# Mutating a minibinder against a Catenuloplanes DUF6924 domain-containing protein

Target sequence: MTLPIPPDAQGLLLRTDFTDDAAWDTFRKTLQRHLDDYRASMLFVDDRAHAGLTPGGLVRLAEGDEDLAFAFLADEEAINDPEHPVIAVDLADEPGRAFRVVASELFSVQTNLDLATTDFADFARMAGRDGVYRGGA

Starting binder, 86 residues: MSPPKYVARVRELEKNYFEVVLEDEDGTVIATLRIRQKRPSPSRLPRILILAGWVVARALGVDEVEVDMTALRDRYPHLGVARVPV

Co-folded model of the target and the binder:
């Protein structure tokens, strides 16, 4: 079982809530606007086969893909909350570990994870008590 | 195309440990970034190394950088040069 991994995309985000297509479209455009500020890219996977996918389910789905170190899930909260707290999921060091990251910090998190300048666990520890990373101090 | 004012030269210091050195047009080193990739994917590595050059250039307020990955061709024959707006 494999995930789509385009060679040009910096990040991978899977939609897991399909109750409101208009909210999804607004969410996707909002995230794209933040990424455009940094000339970054994200593959948005809009596939109903992933409805309700959890971090644990994503780990199982990514088995056999040794190159994918992390990915993002967009559940109902990520799509509908004004801060768009996306679920970041570790697939390498502690598979299934997760924290939420607000849309405005998504590029910083994915870039530092890609470059390995900040470990996934460090970001997870910097998330607030509500599990949401809103940027460093 | 004009020669770039800034070049980020990439080399592999040891297996999976990359050094990105930003140089001005005189060849003066103005910044260095070292990153370790636990399992670099050949298909994704160009994007990651270009991103590293961009991050270094962005931190210094440079408006364009040429990322030169040609020193890596022994292990990654497909790597080349990318000119990237910052």
């Amino acid at each position: 079982m494999t995930l789509p991994i385009p060679p040009d995309a910096q990040g991978l985000l899977l939609r897991t809530d399909f109750t409101d297509d208009a909210a999804w479209d607004t969410f996707r455009k909002t995230l794209q606007r933040h990424l455009d500020d940094y000339r970054a890219s994200m593959l948005f996977v809009d596939d109903r086969a992933h409805a309700g996918l959890t971090p644990g389910g994503l780990v199982r789905l990514a088995e056999g893909d040794e190159d994918l170190a992390f990915a993002f899930l967009a559940d109902e909260e990520a799509i509908n909350d004004p801060e768009h707290p996306v679920i970041a999921v570790d697939l390498a060091d502690e598979p299934g570990r997760a924290f939420r990251v607000v849309a405005s910090e998504l590029f910083s998190v994915q870039t530092n994870l890609d470059l390995a300048t900040t470990d996934f666990a460090d970001f997870a520890r910097m998330a607030g008590r509500d599990g949401v990373y809103r940027g460093g101090a | 195309m004009s020669p770039p004012k800034y070049v980020a030269r990439v080399r592999e210091l040891e297996k999976n440990y990359f050094e990105v050195v930003l140089e001005d047009e005189d060849g003066t080193v103005i910044a260095t970034l070292r990153i370790r990739q636990k399992r670099p994917s050949p298909s994704r590595l160009p994007r990651i190394l270009i991103l590293a050059g961009w991050v270094v250039a962005r931190a210094l307020g440079v408006d364009e950088v040429e990322v030169d990955m040609t020193a890596l061709r022994d292990r990654y024959p497909h790597l080349g040069v990318a000119r990237v707006p910052v």

The site centres on the target's helical residues Thr111, Asp114 and Leu115, along with loops carrying Tyr38, Arg39, Asp67 and Asp93. The binder meets it with its first helix, strand residues and a loop. Every structure and effect described here is computed rather than measured.

Each candidate adds mutations to the template, the best binder so far.

## Ser43Leu, Arg47Leu, Leu51Phe

How do these mutations alter the interaction with the target?

Prediction: It is greatly diminished. In the template's helix, Arg47 forms a salt bridge with target Asp114 and hydrogen-bonds to the backbone of Ala9 and Gln10. Binder Leu51 rests on target Thr111 and Leu115, while Ser43 grazes target Pro7. The greasier helix finds no reliable placement, so its contacts are unknown.

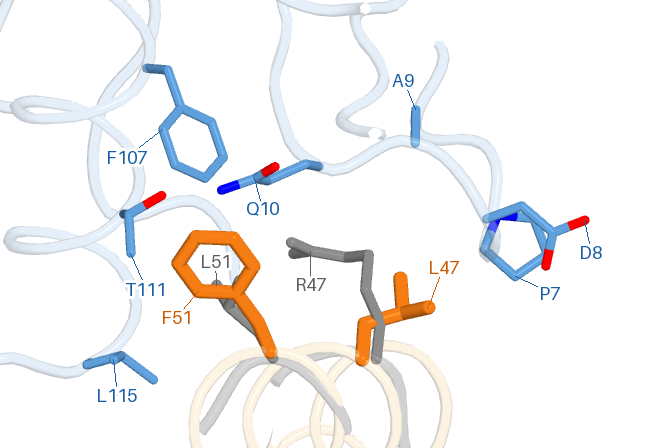
Arg47Leu and Leu51Phe are overlaid on the template's pose, with old side chains gray, new ones orange and target residues, including Gln10 and Leu115, blue. In every panel, a dashed line is a polar contact in that particular model; the text goes by what most predictions agree on, which may be fewer bonds.

## Ile35Tyr, Gln37Pro, Arg44Lys, Pro85Glu

Up, down or flat: where does binding go?

Prediction: Sharply down. Binder Ile35 and Pro85 originally lie against target Leu115 and Arg39, respectively, while Gln37 and Arg44 engage target Asp114. Lysine keeps the charge but lacks arginine's broad hydrogen-bonding group, and proline restricts the loop. Either could contribute.

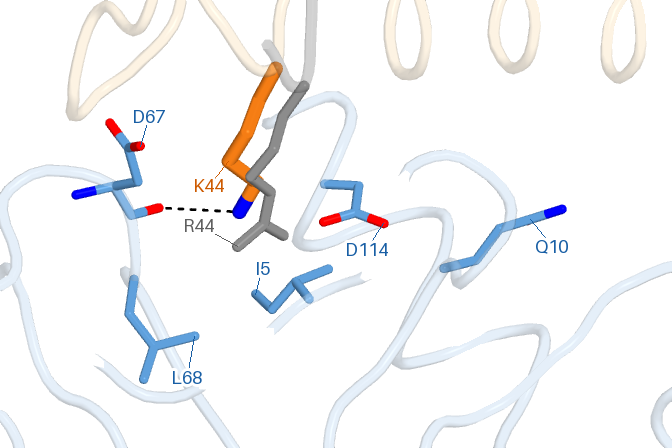
Arg44Lys is shown with target Gln10, Asp67 and Asp114.

## Ile35Lys, Arg36Lys, Arg44Lys, Arg47Met

Is binding worse or better with this candidate?

Prediction: Far worse. The binder arginines that pair with target Asp114 are replaced, and a charge arrives where Ile35 meets target Leu115, plausibly disturbing polar and nonpolar contacts together. Binder Arg36 has only a glancing contact to lose.

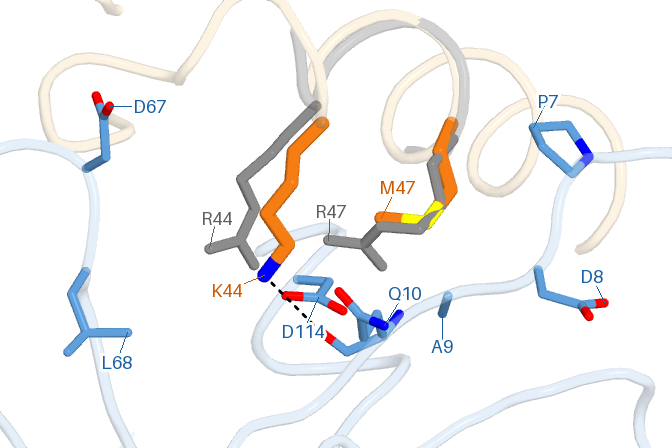
Arg47Met and Arg44Lys appear with target Ala9, Gln10 and Asp114.

## Ile35Trp, Ser41Asn, Arg47Tyr

What happens to the interaction here?

Prediction: It weakens greatly. Large rings replace binder Ile35, beside target Leu115, and binder Arg47, beside target Ala9 and Gln10. Crowding is possible, although the change to Ser41, which leans on target Asp67, may also matter.

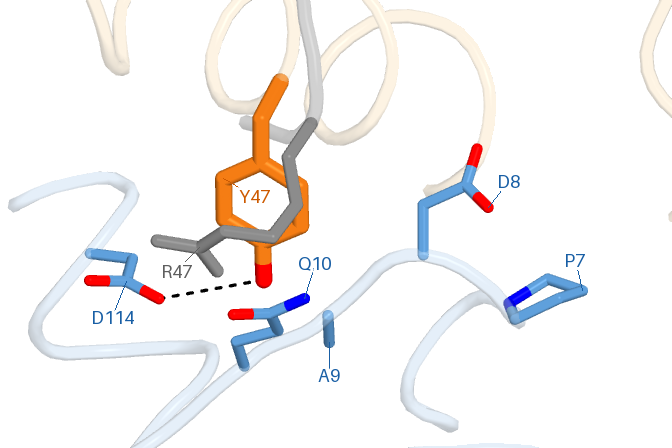
Arg47Tyr is drawn with target Ala9, Gln10 and Asp114.

## Arg44Tyr, Ile48Val, Leu51Asn

Does binding go up, go down or stay flat?

Prediction: Steeply down. Tyrosine cannot reproduce Arg44's salt bridge to target Asp114, and polar asparagine seems a poor substitute for leucine against target Thr111 and Leu115. Valine shortens binder Ile48, which only just reaches the target.

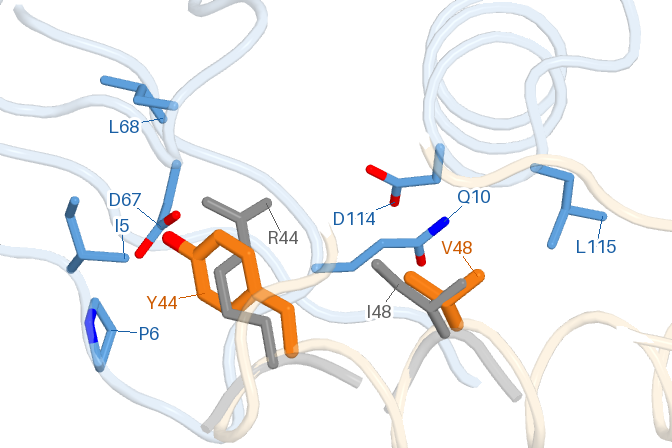
Arg44Tyr and Ile48Val are overlaid on the template's pose with target Asp114 and Leu115.

## Ser41His, Arg47Leu, Ala52Ile

Does this candidate bind worse or better?

Prediction: Much worse. Small binder residues grow: Ser41 beside target Asp67, and Ala52 at the edge of target Leu115. They may lack room, but their effects cannot be separated from swapping the polar Arg47 for leucine.

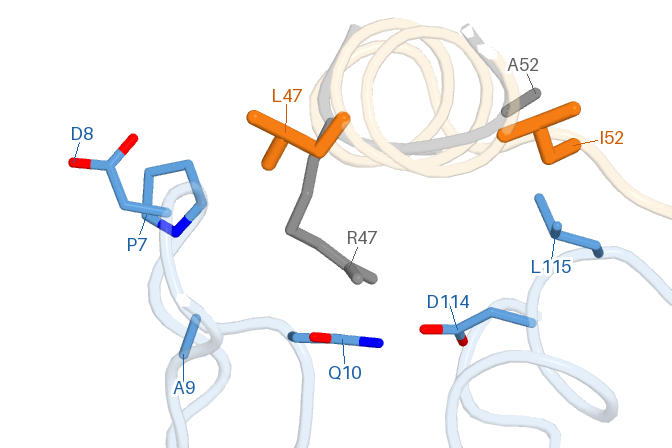
Arg47Leu and Ala52Ile are overlaid on the template's pose with target Gln10, Asp114 and Leu115.

## Ile35Glu, Ser41Asn, Trp54Phe, Val55Leu

How does the interaction respond?

Prediction: It is much reduced. Binder Ile35 and Val55 both contact target Leu115, while Trp54 covers target Tyr38 and Phe107. A carboxylate beside leucine and a smaller aromatic ring could loosen this packing. Binder Ser41, next to target Asp67, also grows.

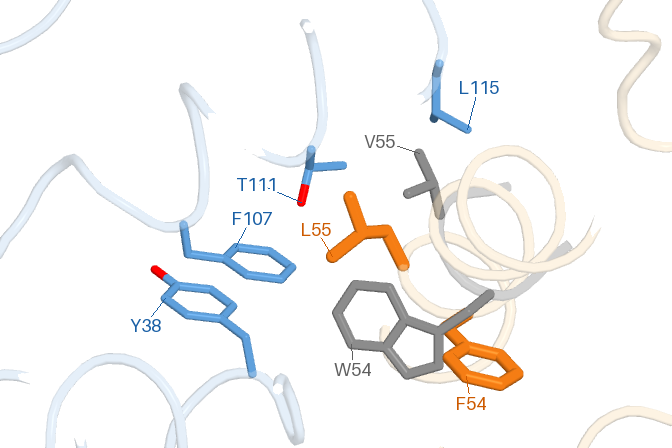
Trp54Phe and Val55Leu are overlaid on the template's pose with target Tyr38, Phe107 and Leu115.

## Ile35Met, Arg36Tyr, Ile48Asn, Leu51Thr

Is binding up, down or flat?

Prediction: Far down. All the replaced residues touch target Leu115, although Arg36 and Ile48 do so only lightly. Asparagine and threonine make the binder's helix face more polar, which probably suits that leucine poorly.

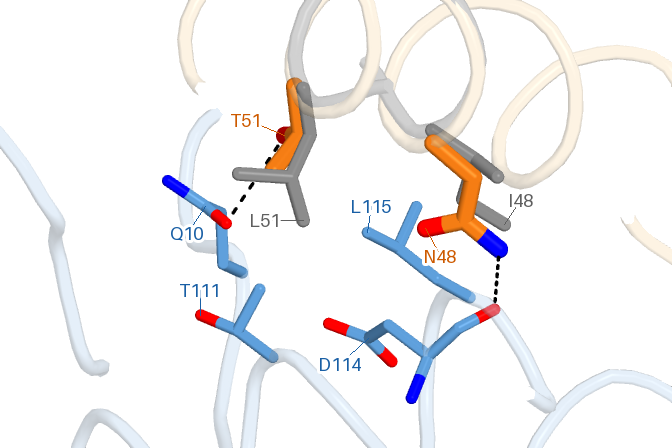
Leu51Thr and Ile48Asn appear with target Thr111, Asp114 and Leu115.

## Gln37Ser, Leu51His, Trp54Leu, Arg58Ile

Do these mutations make binding worse or better?

Prediction: Far worse. Binder Trp54 and Arg58 both lie against target Tyr38, and shorter side chains may not reach it. Serine may likewise miss Gln37's hydrogen bond to the target's Asp114 backbone, while histidine brings polarity toward target Leu115.

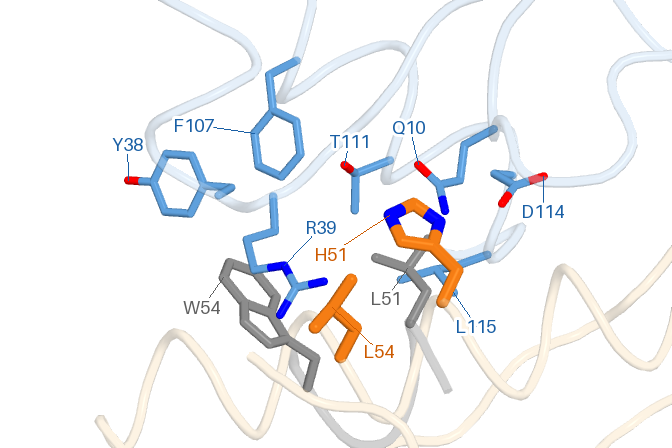
Leu51His and Trp54Leu are shown with target Tyr38, Thr111 and Leu115.

## Ser41Thr, Ser43Ala, Leu51Phe

How is the interaction affected?

Prediction: It is greatly diminished. The serine changes, near target Asp67 and Pro7, are chemically modest. Suspicion therefore falls on phenylalanine, whose rigid ring may not fit leucine's place against target Thr111 and Leu115, though it is not tested alone.

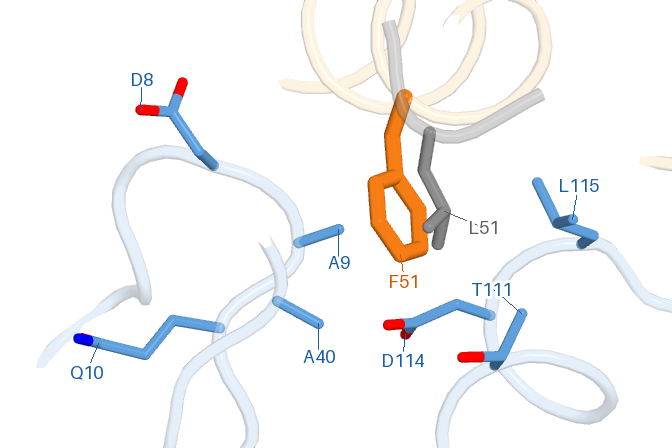
Leu51Phe is drawn with target Thr111, Asp114 and Leu115.

## Arg47Gly, Ile50Met, Leu60Asn, Val84Ile

Up, down or flat: how does binding move?

Prediction: Up, and this candidate becomes the template. Glycine gives up Arg47's salt bridge and hydrogen bonds, but binder Arg44 gains hydrogen bonds to the target backbone at Pro6, Asp8 and Gln10, perhaps because space opens.

Binder Ile84 now sits against target Arg39, Met50 brushes it, and Asn60 makes no lasting contact. Binder Trp54 and Arg58 lose their packing against target Phe107 and Tyr38, respectively. No single mutation can take the credit.

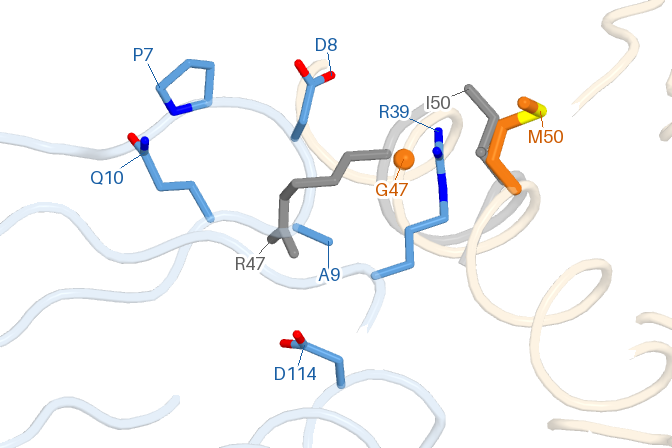
Arg47Gly and Ile50Met appear with target Asp8, Ala9 and Arg39.

## Ile35Arg, Ile48Leu, Trp54Glu, Ile84Gln

What do these mutations do to the interaction?

Prediction: They weaken it severely. In the new template, Ile35 meets target Leu115, Ile48 meets target Asp114, and Trp54 and Ile84 share target Arg39. Glutamate could in principle pair with that arginine, but it sacrifices the broad ring that also covers target Tyr38. Lost nonpolar packing is a likely explanation.

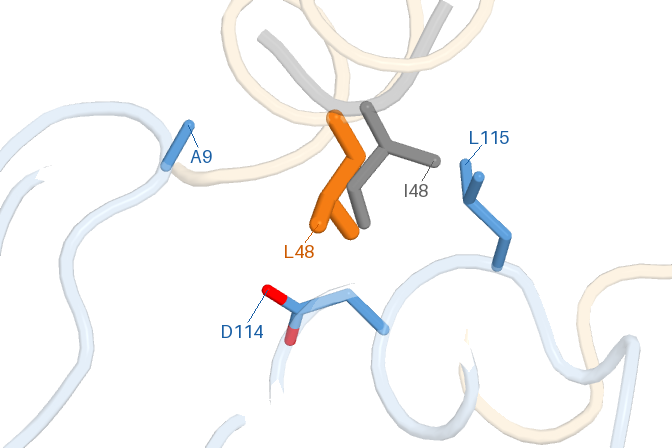
Ile48Leu is shown with target Ala9, Asp114 and Leu115.

## Ser41Gln, Arg44Lys, Leu51Arg

Is binding worse or better with this set?

Prediction: Much worse. Lysine is unlikely to bridge target Asp114 and the nearby backbone as binder Arg44 does. Leu51Arg also puts a positive charge where leucine contacts target Arg39, Thr111 and Leu115, and glutamine adds bulk beside target Asp67.

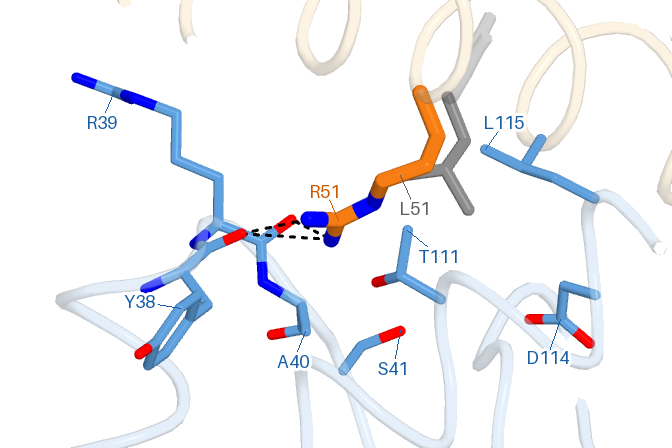
Leu51Arg is drawn with target Arg39, Thr111 and Leu115.

## Val10Ile, Ser43Glu, Gly47Arg

Does binding rise, fall or stay flat?

Prediction: It falls. Binder Ser43's backbone hydrogen bond with target Asp8 disappears, and Glu43 lies near the like-charged target Asp67. The restored Arg47 only skims the target, binder Arg44 loses its bonds to the target backbone, and Ile10 makes no steady contact.

Repulsion and crowding may outweigh the renewed packing of binder Trp54 against target Phe107 and of Pro85 against target Arg39. The template keeps Gly47.

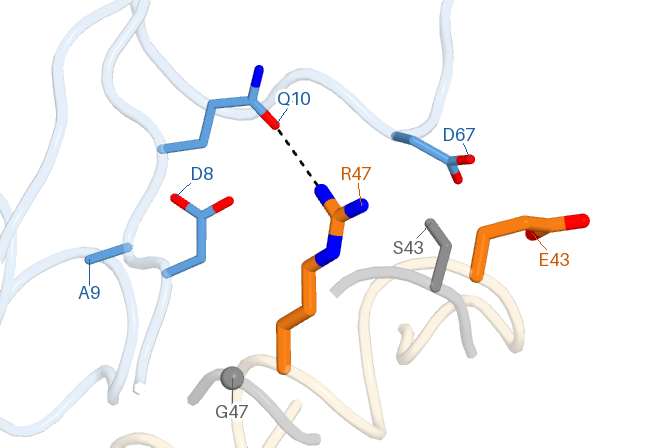
Gly47Arg and Ser43Glu appear with target Asp8, Gln10 and Asp67.

## Arg39Glu, Ser43Phe, Arg44His, Leu51Val

Does this candidate fare worse or better?

Prediction: Far worse. The binder's own Arg39 pairs with target Asp93, so reversing its charge probably creates repulsion. Histidine is shorter than Arg44 and mostly neutral, making it an unlikely partner for target Asp114. Valine offers less reach toward target Leu115, and phenylalanine adds bulk near target Asp8.

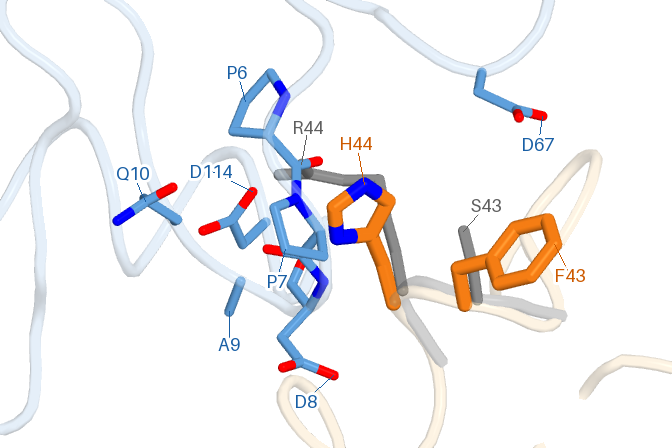
Arg44His and Ser43Phe are overlaid on the template's pose with target Asp8, Asp67 and Asp114.

## Arg34Lys, Gly61Asp, Pro85Asn

How does this set alter the interaction?

Prediction: It is enhanced, and this candidate becomes the template. Binder Lys34 just reaches target Thr117, while Asp61 and Asn85 have no steady partners, so direct contacts do not explain the gain.

Elsewhere, binder Arg36 forms a backbone-to-backbone hydrogen bond with target Leu115, and Lys38 settles against target Asp93 and Ala116. Hydrogen bonds from binder Gln37 to target Asp114 and from Arg44 to target Gln10 are lost. The loop may be seating differently.

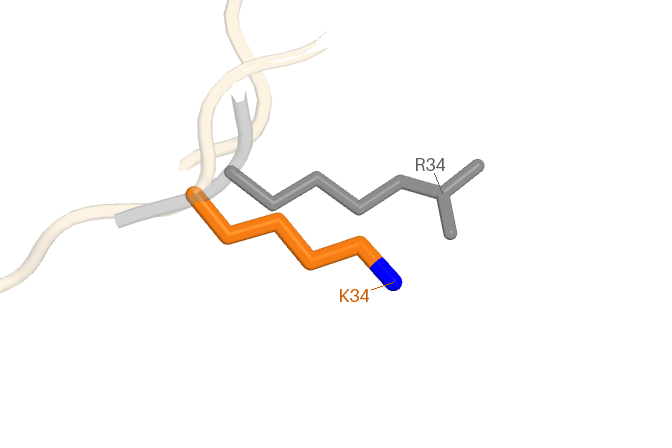
Arg34Lys is shown with no target residue close enough to draw.

## Met50Ile, Ala52Arg, Arg58Ala

Is the effect on binding up, down or flat?

Prediction: Sharply down. Binder Ala52 now nestles against target Leu115, where a long, charged arginine probably cannot fit. Arg58Ala removes the side chain that hydrogen-bonds to the target's Asp37 backbone. Met50Ile reverts a position with no stable target contact.

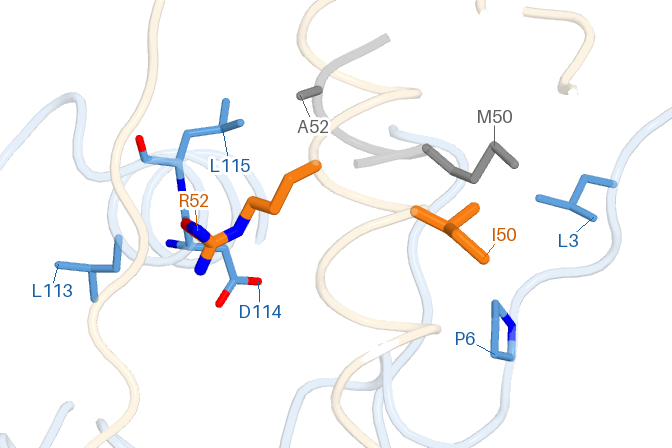
Ala52Arg and Met50Ile appear with target Leu113, Asp114 and Leu115.

## Ser43Tyr, Ala52Leu, Arg58Lys, Ala82Met

Is binding worse or better after these mutations?

Prediction: Much worse. Leucine may crowd target Leu115, and lysine may miss Arg58's hydrogen bond to target Asp37. Binder Ser43 only grazes target Asp67 and Ala82 has no steady contact, but enlarging either could also contribute.

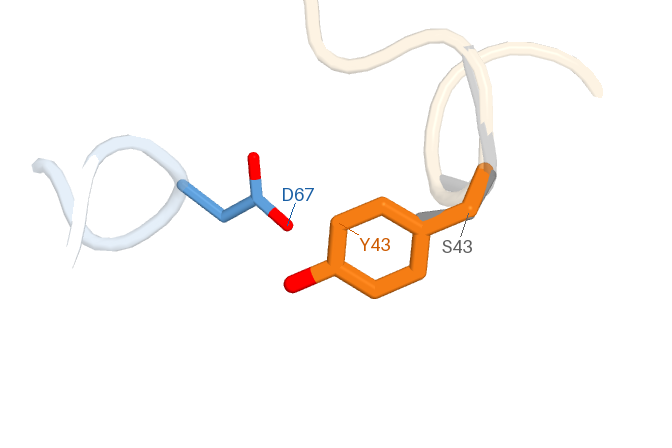
Ser43Tyr is overlaid on the template's pose with target Asp67.

## What this target wants from a binder

The best design combines Arg47Gly, Ile50Met, Leu60Asn and Val84Ile with Arg34Lys, Gly61Asp and Pro85Asn. Its interface is confidently modelled, and its predicted binding is far better than the starting binder's.

Final sequence: MSPPKYVARVRELEKNYFEVVLEDEDGTVIATLKIRQKRPSPSRLPGILMLAGWVVARANDVDEVEVDMTALRDRYPHLGVARINV

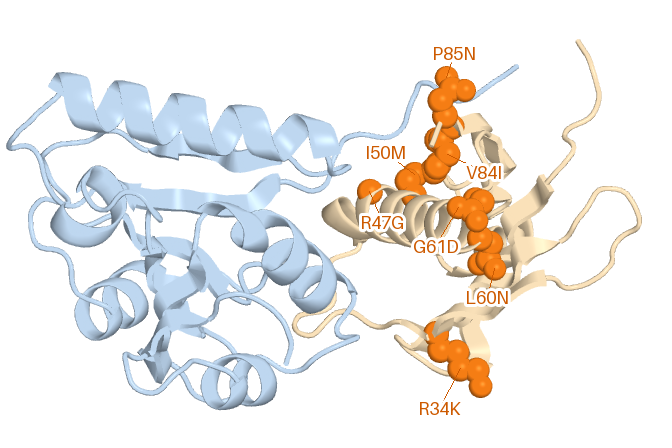
The whole final complex shows the target in pale blue, the binder in pale orange and side chains that differ from the start as orange spheres.

Mutations always arrive in groups, and none of the candidates with a large predicted loss has a dependable bound structure, so advice on individual positions is inference.

The predictions favor a nonpolar cradle for target Leu115, built from binder Ile35, Leu51, Val55 and a small Ala52. They favor binder Arg44 paired with target Asp114 and Ile48 packed alongside, Trp54's broad ring against target Tyr38 and Arg39, and Arg58 reaching the target's Asp37 backbone.

In the binder's loop, they favor positive side chains: Lys38 pairs with target Asp93 and Asp119, while binder Arg39 hydrogen-bonds to the target backbone at Leu68 and Leu91. A small, polar Ser41 suits target Asp67. Binder position 47 can do without a side chain despite its many starting contacts.

The predictions argue against charge, polarity or extra bulk around target Leu115, against acidic residues facing target Asp67 or Asp93, and against replacing binder Arg44, even with lysine.